Tuning a minibinder against a Salibacterium gp18 domain protein

A phenylalanine in a loop near the target's amino terminus was the landmark of this site, with successive turns of a binder helix gathered around it. The target was a cyanophage baseplate Pam3 plug gp18 domain-containing protein from Salibacterium, and the starting design was an 88-residue minibinder.

Target sequence: MAYLPFFRDQVPFSYEIELAGATFELEYHYNSKHDYYTVDLRRNGEILAAGQKIVYGKPLFDDYVNEDFPEVTIVPRDPSGNNTEVNRETLGQTVFLMIEDGEGDA

Starting binder sequence: SLPKIRIRPDGLTLDVSAYRLSEEDVRRIVRLAREFVRDFLRENPHHLKIPQVRYEDGVLVISNVEIDLGKVQDFLEKVYPILDRNPQ

Folding the sequences together gives this model.
């Protein structure tokens, strides 16, 4: 199972990654007041989405309909099914940013 | 942000030039990269391209592999502690 790298002890951090043939930058932040993570998405230095809350079971960037976004589905999930929240205790430990195969959407 | 990381389907670039790394820490990072490649080859015995690990001027490049993002996760979890001991 493929999932996006996440390093909770390094937040805020970023990396560039090629997704579906295009290079994007993902930048992760943590909201300590409300115990959640966000992600910013850039392409060619331009912000496409900012401060997107990472929510269990909700595909990243699913509110956007734009050809500039990655043509992949990324969903926070616990492969064991034991955890259903994304927070400091779970993301990168038991809950992972799972990348779904585009053919699975058919 | 630092370090500068680029993940491609065929490799990984890690630019740590902003860090004050000792020769020993550079050797540790290169060793981790070689282990990454060795593990890849063990799991992919029919891979035809010859993987390469290159480190020059603070930039590590792993090439000619098929990236497994879980292995990238494992690799960078081992590299970050070395970087954290040598803040820029």
């Amino acid at each position: 199972m493929a999932y996006l790298p996440f390093f909770r002890d390094q937040v805020p951090f970023s990396y560039e990654i090629e997704l579906a043939g295009a290079t994007f930058e993902l930048e992760y932040h943590y909201n300590s007041k409300h115990d959640y993570y966000t992600v910013d998405l850039r392409r060619n230095g331009e912000i496409l989405a900012a401060g997107q809350k990472i929510v269990y079971g909700k595909p990243l960037f699913d509110d956007y309909v734009n050809e500039d976004f990655p043509e992949v589905t990324i969903v926070p999930r616990d492969p064991s099914g034991n955890n259903t929240e994304v927070n400091r205790e779970t993301l990168g430990q038991t809950v992972f940013l799972m990348i779904e195969d585009g053919e699975g959407d058919a | 942000s630092l370090p500068k990381i680029r993940i491609r389907p065929d490799g990984l670039t890690l630019d740590v030039s902003a860090y004050r790394l000792s020769e020993e820490d550079v050797r540790r990072i290169v060793r981790l990269a070689r282990e990454f490649v060795r593990d890849f080859l063990r799991e992919n015995p029919h891979h035809l391209k010859i993987p390469q690990v290159r480190y020059e001027d603070g930039v590590l490049v792993i090439s000619n592999v098929e990236i497994d993002l879980g292995k990238v996760q494992d690799f960078l979890e081992k590299v970050y502690p070395i970087l954290d001991r040598n803040p820029q």

All structures were computed, and every effect described here reflects an assessment of the predicted interface rather than a measurement.

The starting interface had two parts. On the binder's first strand, I5 and I7 paired through backbone hydrogen bonds with the target strand carrying E16 and E18, while their side chains covered target Y15 and I17. On the binder's second helix, L69 met target Y3, P5 and I17, and binder Q73, L76, E77 and Y80 surrounded the landmark phenylalanine, target F7. Each step mutated the best design so far, called the current lead, and all mutations refer to the binder.

1. In the I7Y/Q73T variant, the predicted association with the target was far weaker than in the starting design. Binder I7 had joined the strand pairing and rested on target Y15 and I17, while binder Q73 had hydrogen-bonded to the backbone of target F6. The variant could not be placed reliably on the target. A bulky tyrosine may have crowded the strand, or threonine may have been too short to reach the loop, but the two effects could not be separated.

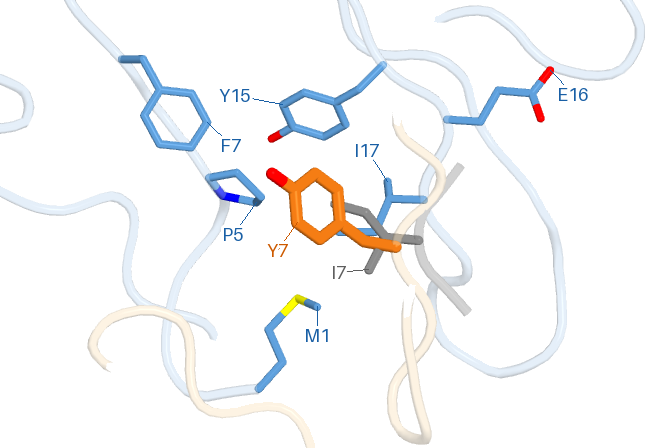
I7Y near target P5, Y15, E16 and I17, with the old side chain in gray, the new one in orange and target residues in blue. Dashes in these pictures mark polar contacts in a single prediction; the text counts only contacts that most of the models share.

2. The S1D/Y80F variant was expected to bind about as well as the starting design, which remained the current lead. Phenylalanine at binder position 80 kept the tyrosine's contacts with target F7 and Q10, suggesting that the hydroxyl was dispensable. At the binder's amino terminus, aspartate gave up the serine's glancing contact with target S14, and the neighboring binder L2 settled against target F13.

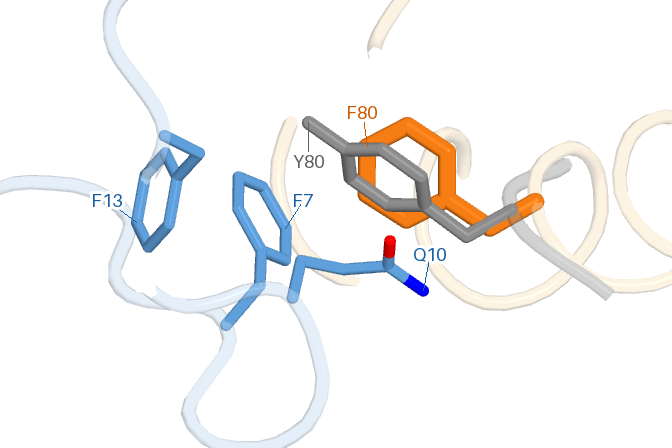
Y80F with target F7, Q10 and F13.

3. Given L69F/Q73N, predicted binding dropped sharply. Binder F69 retained target P5 and I17 but exchanged Y3 for I99. One helical turn along, binder N73 preserved the hydrogen bond to target F6 and the contact with F7, and added P5. The larger ring at position 69 may have fitted poorly between the helix and the target, although this step alone could not show which mutation did the damage.

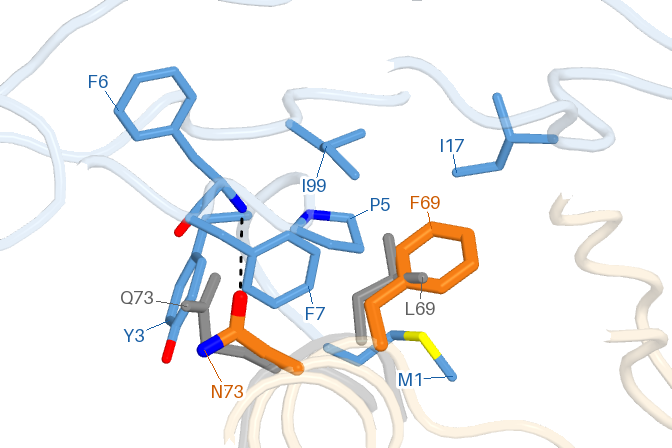
L69F/Q73N among target Y3, P5, F6, F7, I17 and I99.

4. After S1D/L48E, modelled binding was much worse than that of the current lead. Binder position 48, in a loop, had no lasting contact with the target as either leucine or glutamate, and the amino terminus rearranged its contacts as in step 2. The contacts therefore did not explain the loss. The earlier tolerance of S1D cast suspicion on L48E, perhaps through an effect on the binder's own fold.

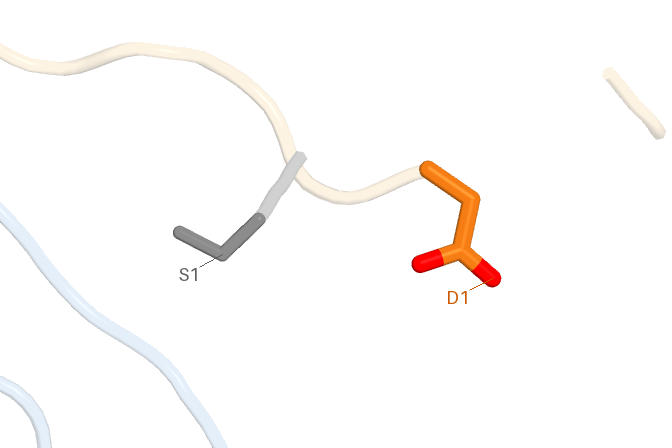
S1D, with the old binder superimposed on the new pose and no target residue near enough to be drawn.

5. The S1Q/R8K substitutions greatly reduced predicted affinity. Binder Q1 lost the serine's faint contact with target S14, while lysine at strand position 8 kept the positive charge and grazed target E18 just as arginine had. Such small differences offered no clear reason for so large a decline.

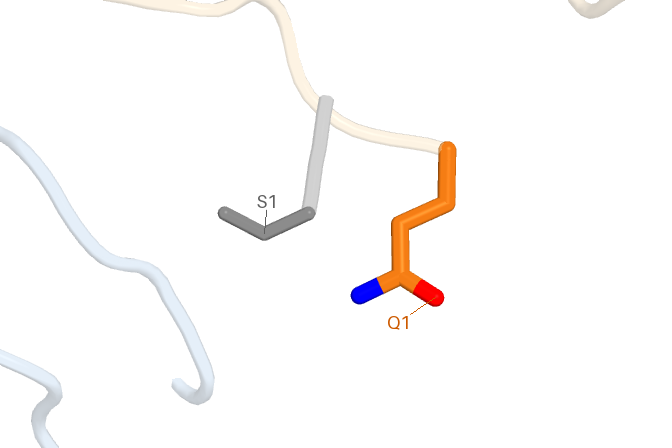
S1Q, with the old binder overlaid on the new pose and no target residue within drawing range.

6. With Q73N/Y80F, computed binding came out stronger than for the starting design, and this variant became the current lead. Binder N73 kept the hydrogen bond to the target F6 backbone and the contact with F7, and also lay against target Y3 and P5. Binder F80 still met target F7 and Q10. Asparagine offers glutamine's amide on a shorter stem, which may have let the helix sit more snugly against the loop, though neither mutation was tested alone. The result also made L69F the likelier cause of the loss in step 3.

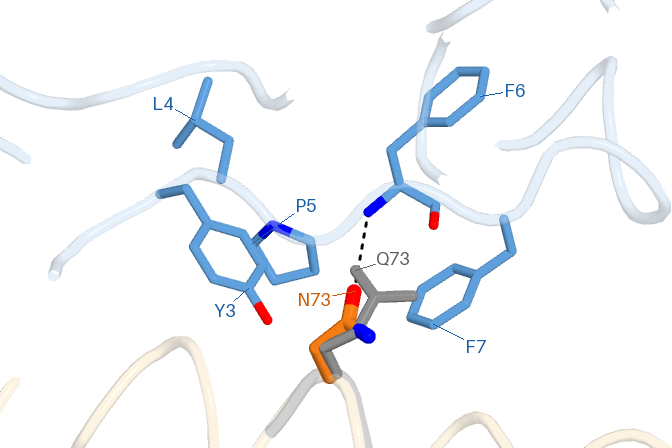
Q73N beside the target loop from Y3 to F7.

7. In the I7K/P9N variant, the modelled interaction was far weaker than in the current lead. Binder I7 had covered target Y15 and I17, and binder P9, just past the strand, had leaned on target E18. No dependable bound arrangement emerged for the variant. Lysine plausibly brought a charge onto a hydrophobic patch, and removing the proline may also have loosened the adjoining loop.

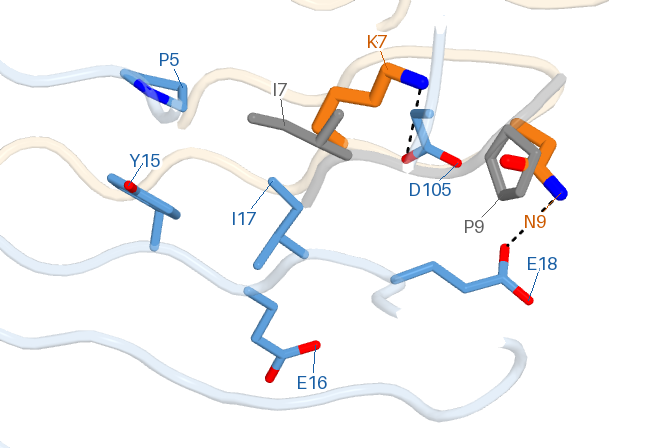
I7K/P9N near target P5, Y15, E16, I17 and E18.

8. The I5Q/R6N variant was predicted to bind much less tightly than the current lead. Binder I5 had rested on target Y15 and bonded to the backbone of E16, while binder R6 lay against that same glutamate. Again the binder's placement became uncertain. Two polar amides were probably poor replacements for a strand-favoring hydrophobic residue and a positive charge beside an acid, but their shares of the loss were unknown.

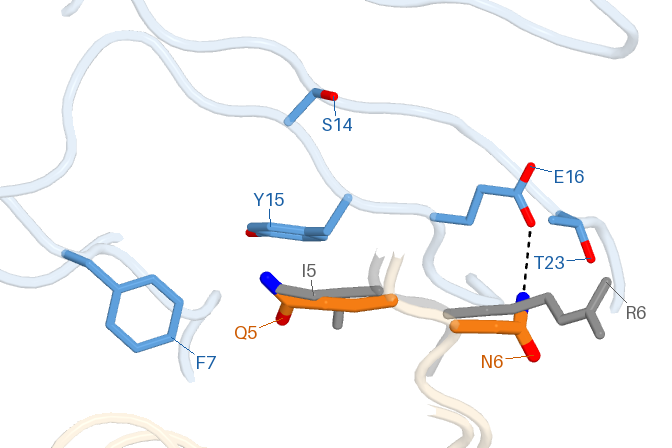
I5Q/R6N with target F7, S14, Y15 and E16.

9. Given L69I/V72A, computed binding fell steeply. On the second helix, binder L69 had bridged target Y3, P5 and I17, whereas binder V72 had only brushed P5. The variant yielded no trustworthy complex from which to read new contacts. Isoleucine branches closer to the backbone than leucine, and alanine is smaller than valine, so the pair may have spoiled the shape of this surface even though it stayed nonpolar.

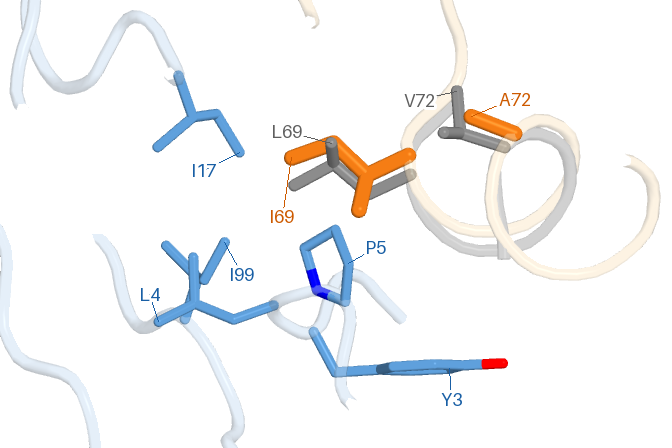
L69I/V72A near target Y3, L4, P5, I17 and I99.

10. Predicted binding after I5P/L76G was far worse than that of the current lead. Binder P5 still touched target Y15 and kept a backbone hydrogen bond with E16, but binder G76 scarcely reached target F7, against which the leucine had packed. New contacts from binder K4 to target Y15, E16 and E25 did not make up the difference. Proline tends to distort strands and glycine to weaken helices, so either could have compounded the lost packing.

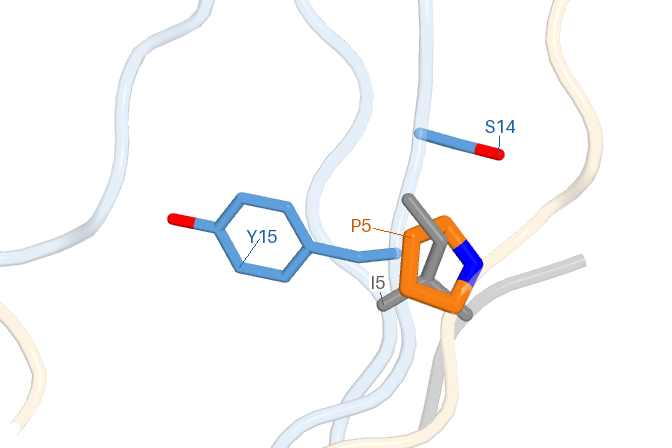
I5P beside target S14 and Y15.

11. The N73H/F80L substitutions lowered the expected affinity by a wide margin. Binder H73 retained the hydrogen bond to target F6 and the contacts with P5 and F7, but lost Y3. Binder L80 still met target F7 and Q10, and binder L2 also reached Q10. Since most contacts survived, the cause may have lain in their quality: histidine is bulkier than asparagine, and leucine cannot offer target F7 an aromatic partner.

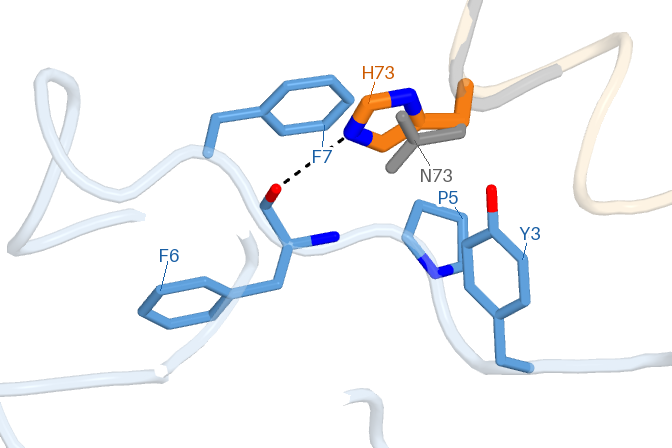
N73H with target Y3, P5, F6 and F7.

12. With I7M/D84Y, modelled binding came out weaker than for the current lead. Binder M7 preserved the strand pairing and the packing against target Y15 and I17, and extended to P5. On the helix, binder Y84 hydrogen-bonded to target Q10 as aspartate had and also packed against it, as did binder L2. The added contacts did not account for the decline, which might have reflected the cost of ordering a flexible methionine.

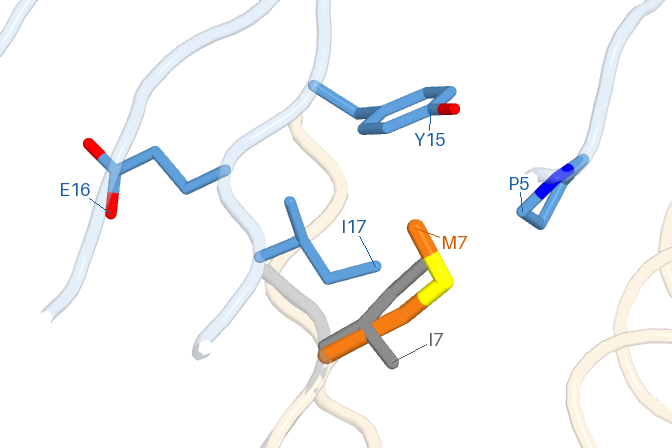
I7M among target P5, Y15, E16 and I17.

13. In the I7L/D84G variant, the predicted hold on the target was weaker than in the current lead. Like methionine, binder L7 kept the isoleucine's contacts and added target P5. Binder G84 lost the hydrogen bond to target Q10, although binder L2 gained a contact there. Steps 12 and 13 were both consistent with a preference for beta-branched isoleucine in the strand, but both also removed binder D84, which could equally have been responsible.

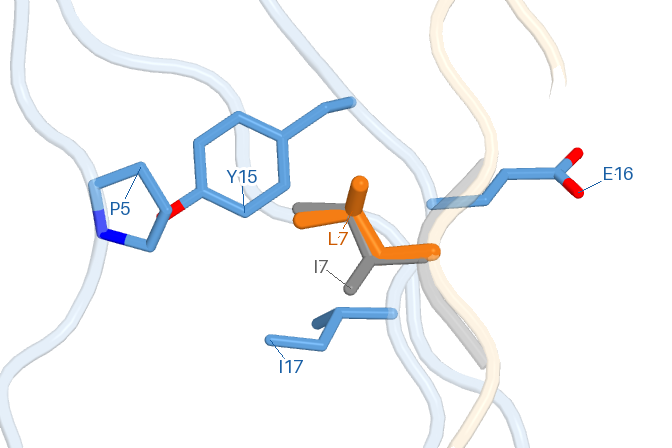
I7L among target P5, Y15, E16 and I17.

14. The G70E/D74A variant was expected to bind about as tightly as the current lead, and it was not carried forward. Binder E70 lay against target Y3, which the glycine had hardly reached, but binder N73 lost its own contact with that ring. One contact may simply have replaced the other. Binder position 74 did not engage the target steadily as either aspartate or alanine.

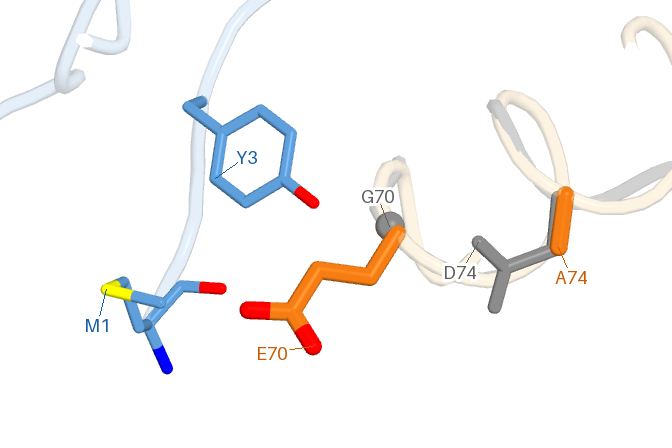
G70E/D74A near target M1 and Y3.

15. Given L69M/N73L, predicted binding dropped heavily. Binder M69 kept target Y3 and P5 but traded I17 for M1. Binder L73 still covered target Y3, P5 and F7, yet its side chain could not hydrogen-bond to the F6 backbone. Although binder L2 gained target Q10, binder I7 lost target Y15, binder E77 lost target F7, and binder D84 lost its bond to target Q10. Such scattered losses suggested that the whole binder had shifted.

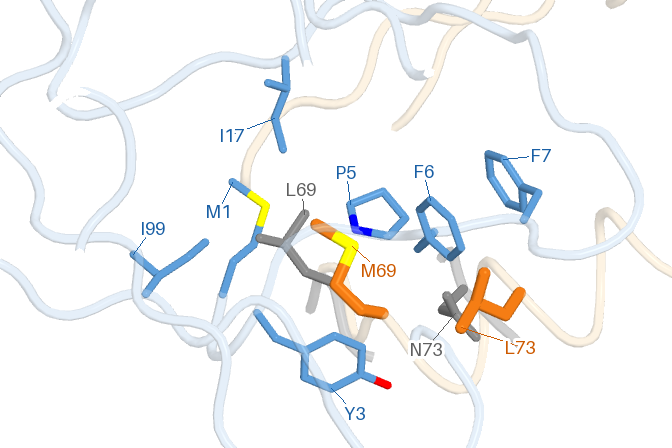
L69M/N73L with target M1, Y3, P5, F6, F7 and I17.

16. After L2N/G70P, computed binding was better than that of the current lead, and both mutations were kept. Binder L2 had only skimmed target P12, whereas N2 rested on target F13 and hydrogen-bonded to the backbone of S14. Binder P70 packed against target A2 and Y3 and, unlike the glutamate in step 14, left binder N73 in contact with Y3. The amide may have secured the binder's tail beside the paired strands, and the compact proline may have filled a gap without displacing its neighbors. Either or both could have supplied the gain.

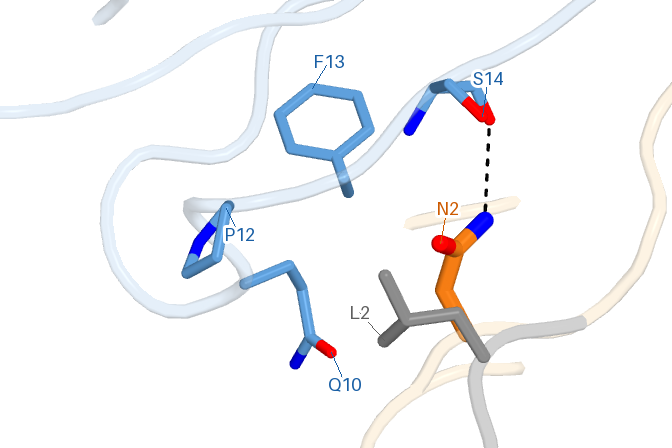
L2N beside target Q10, P12, F13 and S14.

The best design overall was that of step 16, carrying L2N/G70P/Q73N/Y80F. It was predicted to bind far better than the starting design, and its interface was modelled with confidence.

Final binder sequence: SNPKIRIRPDGLTLDVSAYRLSEEDVRRIVRLAREFVRDFLRENPHHLKIPQVRYEDGVLVISNVEIDLPKVNDFLEKVFPILDRNPQ

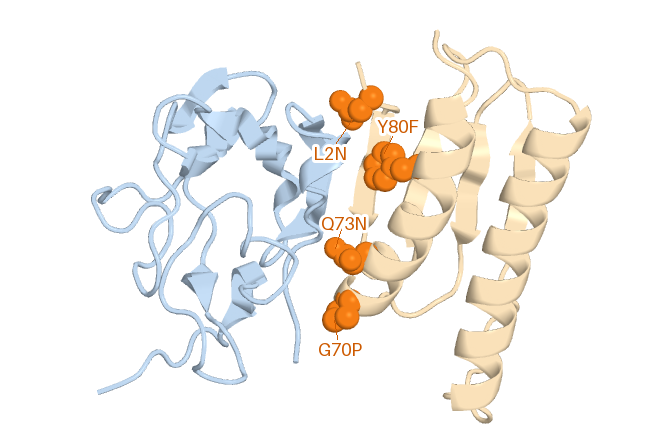
The whole final complex, with the target in pale blue, the binder in pale orange and the side chains that differ from the start as orange spheres.

For this target, the predictions favored a binder that engaged both the strand from F13 to E18 and the amino-terminal loop. Along the strand, they favored isoleucines at binder positions 5 and 7, pairing with the target backbone and covering Y15 and I17, with binder R6 and P9 against target E16 and E18. Along the loop, they favored leucine at binder position 69 against target Y3 and I17, and a short amide at 73 bonded to the target F6 backbone. Binder L76, E77 and an aromatic ring at 80 enclosed target F7, and binder D84 bonded to target Q10. At the margins, asparagine at binder position 2 and proline at 70 were favored as a pair.

Because mutations always came in pairs, the cautions about single positions were inferences. The predictions argued against polar, charged, aromatic or proline replacements for the strand isoleucines, against reshaping binder L69, against threonine, histidine or leucine at 73, and against trimming the side chains around target F7. Added contacts alone did not ensure better predicted binding, and the improved variants added theirs while keeping the strand pairing and the existing hydrogen bonds intact.